Designing a minibinder against a Txe/YoeB family toxin

The target was a Txe/YoeB family addiction module toxin from Levilactobacillus.

Target sequence: MNSLFTTNAWSDYLALQRADLGLLLRVNDLLTAIMENPTKGPGQPEALHGVFGGCWTRRIDARHRLIYRVEGQTVIVLSCRDHAA

Starting binder: MSEEEERERERRAFFIEDLLEALERRKESEDEEALAKMVYRVIKSRMKAFGLELSDDVLEELDSARGNPDALIAFLRKNARYFKVEIEDEEQ

Computed backbone of the complex, before any changes:
Amino acid sequence: MNSLFTTNAWSDYLALQRADLGLLLRVNDLLTAIMENPTKGPGQPEALHGVFGGCWTRRIDARHRLIYRVEGQTVIVLSCRDHAA
Amino acid sequence: MSEEEERERERRAFFIEDLLEALERRKESEDEEALAKMVYRVIKSRMKAFGLELSDDVLEELDSARGNPDALIAFLRKNARYFKVEIEDEEQ
Repeated sequence: MNSLFTTNAWSDYLALQRADLGLLLRVNDLLTAIMENPTKGPGQPEALHGVFGGCWTRRIDARHRLIYRVEGQTVIVLSCRDHAA
Repeated sequence: MSEEEERERERRAFFIEDLLEALERRKESEDEEALAKMVYRVIKSRMKAFGLELSDDVLEELDSARGNPDALIAFLRKNARYFKVEIEDEEQ
């Protein structure tokens, strides 16, 4: 299973790296867990609906969420920064 | 360095440039060793999260650099090519 970052998601990832290495470690742990099981595991995975149908979210911390979807064998990361629902 | 090499470096180097900058600014940290250990953990976790397969020699070099900012800087610069991330534009 491979990972692919959108331009927005990569910008978010680097912003976390710059701001808080602890949050970056959390994101890395969540990505590892998603590759093991896309819909179960840490971060309280939750399916999104509506315009985000087919996407999932996991909690990074109180303020930050990881938004992703799985297409075939690829995890597509859409966001990993503060996105109020 | 040609412009083409700079563009390739930018695509690969954004992945590690902030870590290098943090290590190079270690004089501003209250605890240089703690910063280096945190950067080491980020490198290790990124290898797992991105499925990077590195030789035992490279892994030993990384582990021996734990807690040492200068050694981590050397490691990242020497091994930068292994930390490439595939990024797609949403316009595609």

All structures and outcomes here were predicted rather than measured, and real binding may differ.

1. The first step was E86L+I87V+E88R, in the binder's second strand. E86 and E88 had rested against target L4, and I87 against target W10. The mutations were predicted to enhance binding, and the variant became the parent. Those contacts persisted, as did backbone hydrogen bonds from position 88 to target F5 and T7, while L86 added one to F5. Better strand pairing may have helped, though no mutation was tested alone.

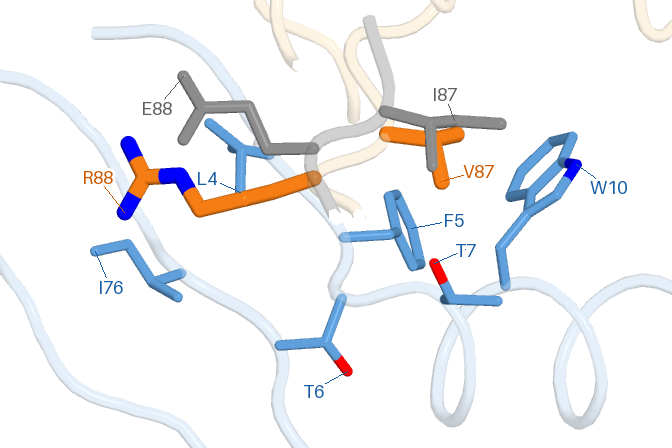
E88R and I87V near target L4, F5, T7 and W10, with old side chains gray, new ones orange and target residues blue. Throughout, dashed lines are the polar contacts of just the one model drawn; a bond that most other predictions lack is treated as absent in the text.

2. In V42R+V87M, the third-helix V42 had touched target L21 and L24, and V87 target W10. Affinity was estimated to be far below the parent's, and the variant was dropped. The model could not place it reliably. A long, charged arginine probably suited the leucine patch poorly, although methionine may have contributed.

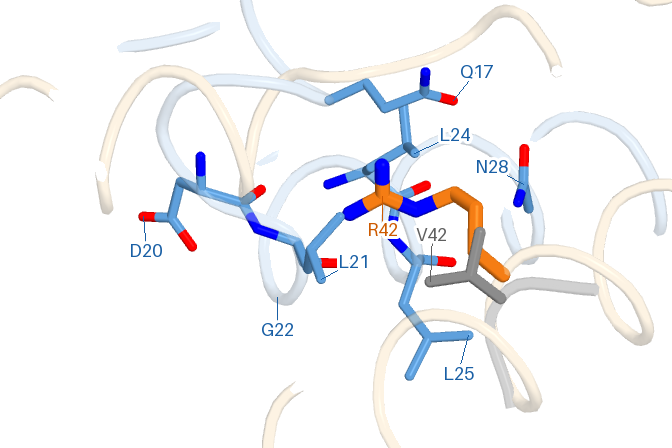
V42R laid onto the parent's pose, near target L21, L24 and L25.

3. Next came A49Y+L86N. A49 had sat against target N28 and L31, and L86 against target L4. The variant was predicted to bind much worse and was set aside. No dependable arrangement emerged. Tyrosine may have been too bulky for alanine's site, and asparagine too polar beside L4.

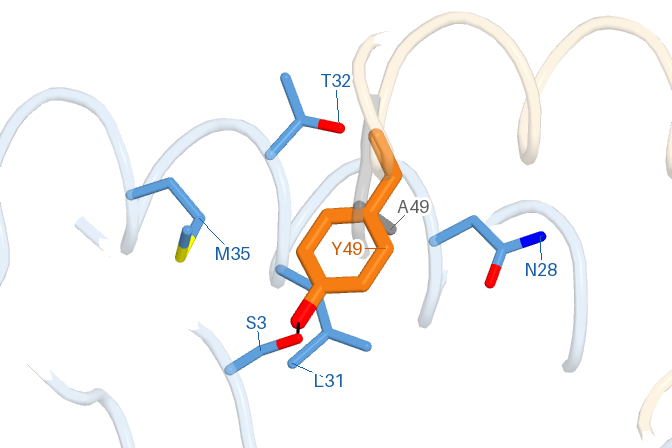
A49Y near target N28, L31 and T32.

4. R46I+F50P changed the third helix, where R46 had hydrogen-bonded to target Y13 and Q17, and F50 had contacted target F5, W10 and Y13. The prediction was a large loss of binding, so the parent stayed. The variant's placement was uncertain. Isoleucine's side chain cannot form hydrogen bonds, and proline removes the aromatic ring and disrupts helices, so either could have been responsible.

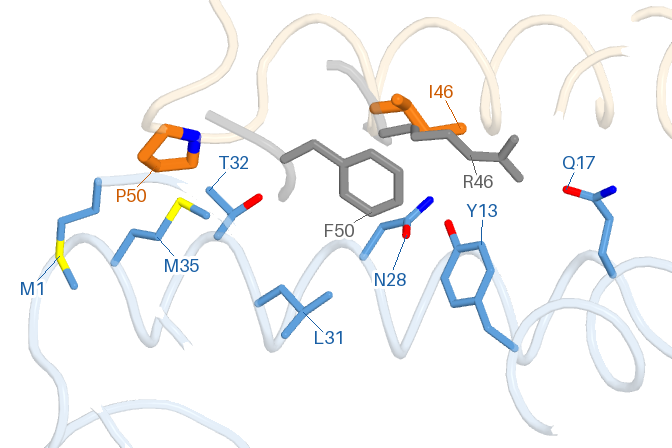
F50P and R46I laid onto the parent's pose, near target Y13, Q17 and L31.

5. M38L+R46Q replaced a methionine lying on target L21 and L25 and the arginine bonded to target Y13 and Q17. Estimated affinity was far higher, and this variant became the parent. L38 touched L21, Q46 kept both bonding partners, and binder A13 now reached target W10. Glutamine may have supplied the same bonds without burying a charge, but its effect could not be separated from leucine's.

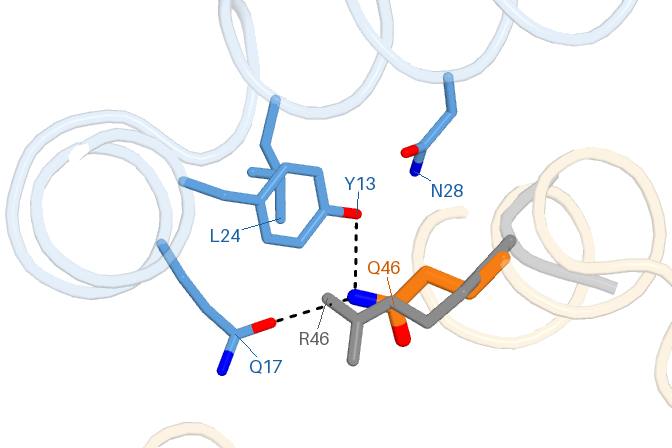
R46Q near target Y13 and Q17.

6. In A13V+L35Y, the first-strand A13 had touched target W10, while L35 had only grazed target L21. The variant was predicted to bind better and became the parent. V13 stayed on W10, perhaps covering the ring more fully, and Y35 made no lasting contact. Binder D18 exchanged its salt bridge with target R18 for contacts with target L14 and Q17, further blurring the cause.

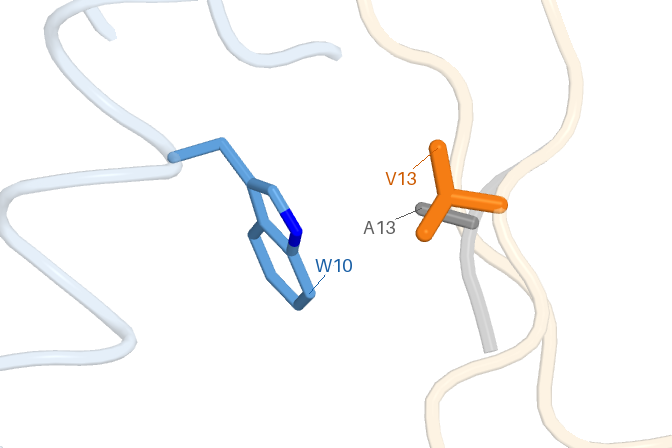
A13V beside target W10.

7. F14Y+F15Y+A22V altered F14, which had no regular target partner, F15 on target W10, and A22 on target Q17. Binding was predicted to change little, and the parent was kept. Y15 still met W10 and V22 also reached target L21, but binder V13 and L19 lost contacts. Gains and losses may have cancelled.

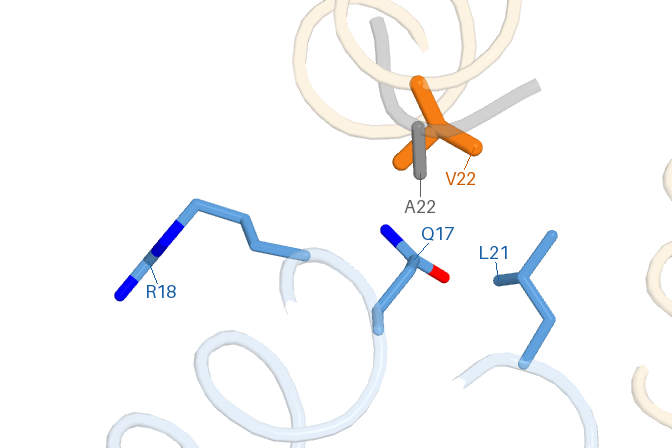
A22V near target Q17, R18 and L21.

8. In R11F+M47I, R11 had brushed target T7 and M47 had made no consistent contact. Estimated affinity was close to the parent's, and neither mutation was retained. Neither new residue engaged the target steadily, which probably explained the lack of effect.

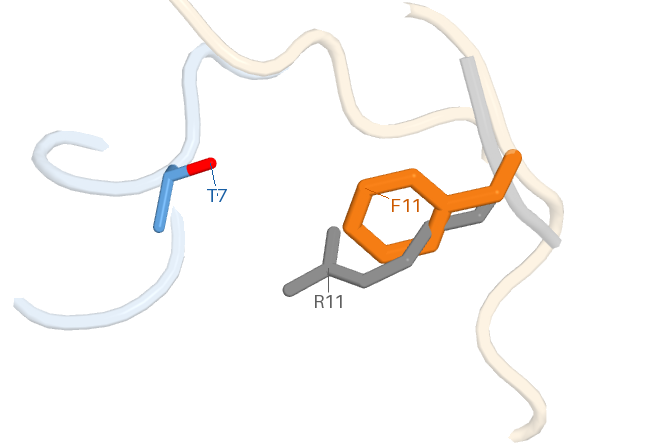
R11F near target T7.

9. E10A+S45N+F50Y changed E10 on target L4, S45 hydrogen-bonded to target N28, and F50 among the target's aromatic rings. The variant was predicted to bind far worse and was discarded. A10 nearly lost L4, and N45 bonded to target N28 and D29. Y50 bonded to target Y13 but left W10. The new hydrogen bonds apparently did not repay the lost packing.

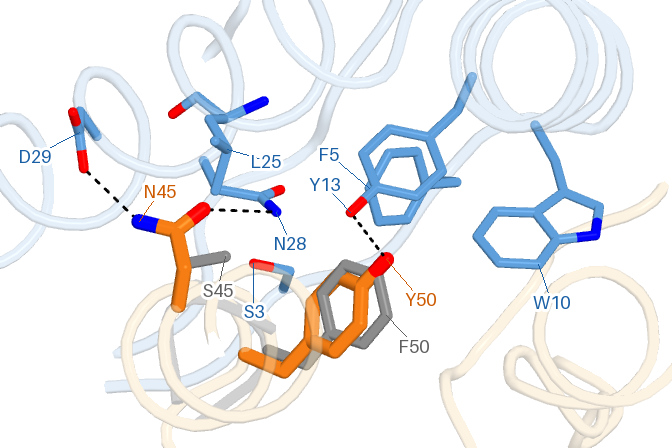
F50Y and S45N near target F5, W10, Y13, N28 and D29.

10. A22V+E32R replaced the alanine on target Q17 and a glutamate with no stable target contact. The pair was predicted to reduce binding and was dropped. V22 again reached target L21, while R32 found no partner. The contacts did not clearly explain the decline.

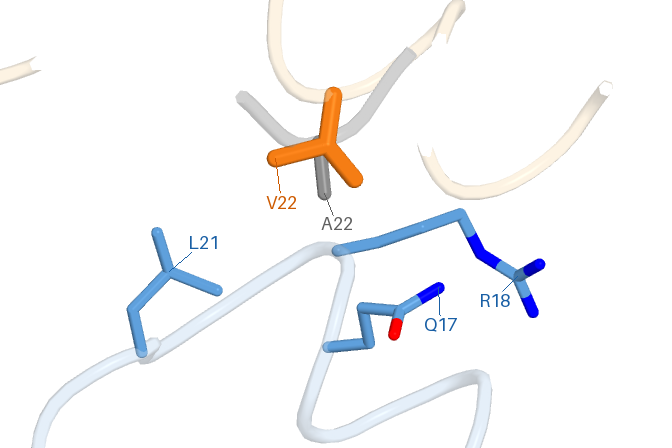
A22V beside target Q17, R18 and L21.

11. Of the residues changed in R11F+E17L+E32R, only R11 had even lightly touched the target, at T7. Affinity was estimated to be similar, and the parent remained. F11 now lay against T7, while L17 and R32 stayed unengaged. Changes at the margins seemed to matter little, and E32R was not consistently harmful.

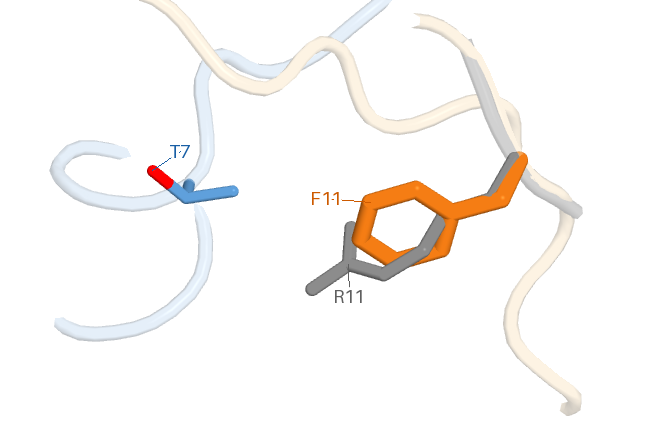
R11F beside target T7.

12. F50T+D89M removed the ring contacting target F5, W10 and Y13, and a loop aspartate hydrogen-bonded to target T7. The variant was predicted to bind much worse and was not kept. T50 only skimmed target N2, S3 and M35, and M89 lost the bond. Threonine was probably too small to fill the aromatic site, though both losses could have counted.

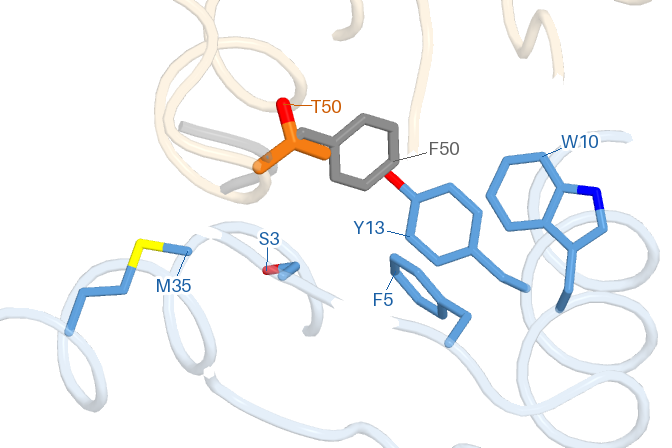
F50T near target F5, W10, Y13 and M35.

13. In A22H+S45H+V85W, A22 had touched target Q17, S45 had bonded to target N28, and V85 had lain on target F5 and W10. The prediction was sharply reduced binding, and the parent stood. H22 and W85 gained hydrogen bonds to the target backbone, while H45 bonded to target D29 instead of N28. Three larger side chains may have crowded the interface despite these new contacts.

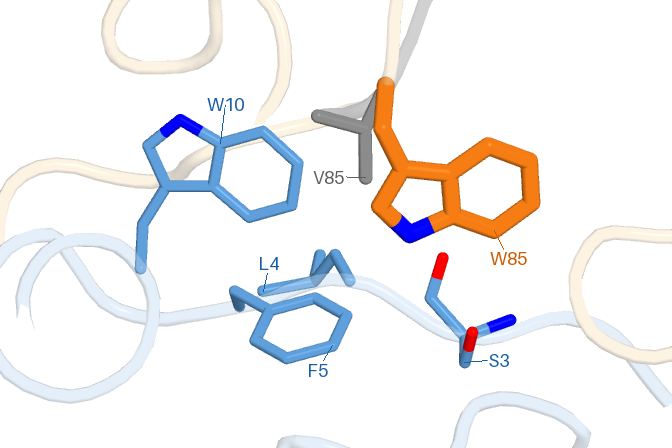
V85W near target S3, F5 and W10.

14. R11L+Q46Y+E90R changed the peripheral R11, Q46 bonded to target Y13 and Q17, and E90 bonded to target T6. Estimated affinity was lower, and the variant was dropped. Y46 kept the bond to Q17 but merely packed against Y13 and target L24. L11 and R90 had no steady partners. The lost hydrogen bonds were a plausible cause.

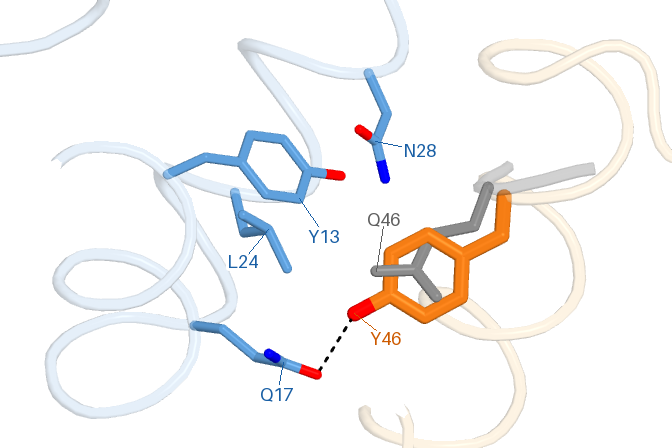
Q46Y near target Y13, Q17 and L24.

15. V13I+R41A replaced V13 on target W10 and R41 on target L25. The variant was predicted to bind worse and was set aside. Both contacts became faint. Alanine likely lacked the reach of arginine's hydrocarbon stem, and isoleucine may have fitted W10 less neatly than valine.

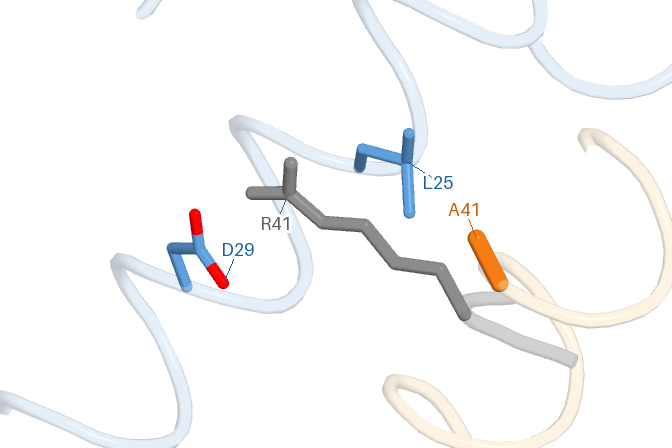
R41A near target L25 and D29.

16. In F15I+R41H, F15 had rested on target W10 and R41 on target L25. Binding was predicted to weaken, so the parent was kept. I15 still touched W10, but H41 hardly reached L25. This again suggested a need for length at position 41, although losing the ring at 15 may also have mattered.

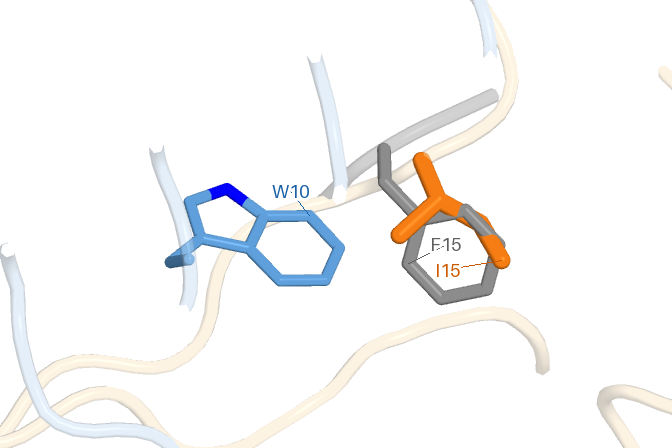
F15I beside target W10.

17. L19F+L86E changed L19 on target Q17 and L86 on target L4. Affinity was estimated to be below the parent's, and the variant was discarded. F19 additionally reached target L21, and E86 kept both the L4 contact and the backbone bond to target F5. Leucine may simply have been a better neighbor for L4, as steps 1 and 3 also suggested, but position 86 never changed alone.

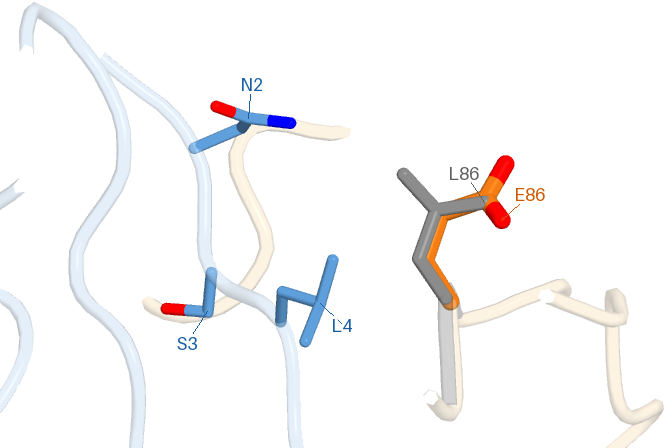
L86E near target N2, S3 and L4.

18. A22K+A49V enlarged the alanine on target Q17 and the one against target N28 and L31. The variant was predicted to bind worse and was not retained. K22 bonded to the backbone of target Q17 and R18, and V49 kept alanine's contacts. Nothing lost at either site explained the result, though tight space at 49 would also fit step 3.

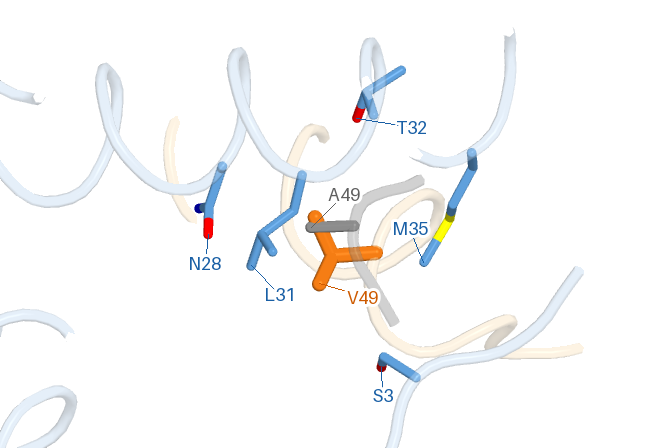
A49V near target S3, N28 and L31.

The best design came from step 6 and carried A13V+L35Y+M38L+R46Q+E86L+I87V+E88R. It was predicted to bind far better than the starting binder, with a confidently modelled interface.

Final binder: MSEEEERERERRVFFIEDLLEALERRKESEDEEAYAKLVYRVIKSQMKAFGLELSDDVLEELDSARGNPDALIAFLRKNARYFKVLVRDEEQ

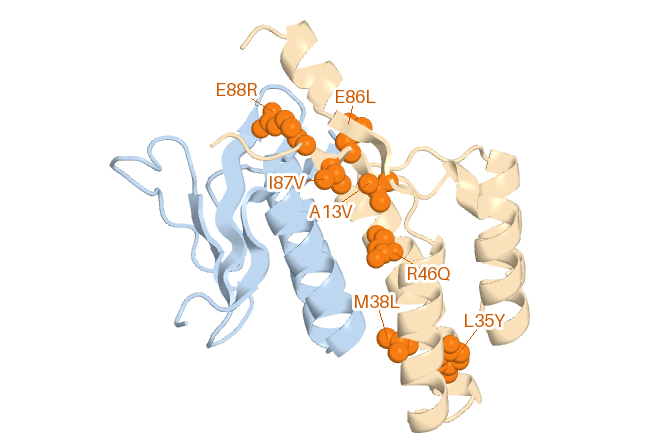
The final complex, with the target pale blue, the binder pale orange and side chains that differ from the start as orange spheres.

The predictions favored a binder that covered the target's aromatic patch and paired with its N-terminal strand. F50 lay against target F5, W10 and Y13, with binder V13, F15, V85 and V87 also covering W10. L86 and R88 made the backbone pairing and flanked target L4, and R88 formed a salt bridge with target E71, albeit near the like-charged target R69. Binder D89 and E90 hydrogen-bonded to target T7 and T6.

Along the binder's third helix, the predictions favored nonpolar L38 and V42 against target L21 and L25, a long side chain at 41, serine at 45 bonding to target N28, glutamine at 46 bonding to target Y13 and Q17, and a small alanine at 49. They disfavored replacing F50, enlarging 45 or 49, shortening 41, putting charge at 42 and making 86 polar. Because mutations always came in groups, each preference remained an inference, and extra contacts alone were a poor guide to predicted affinity.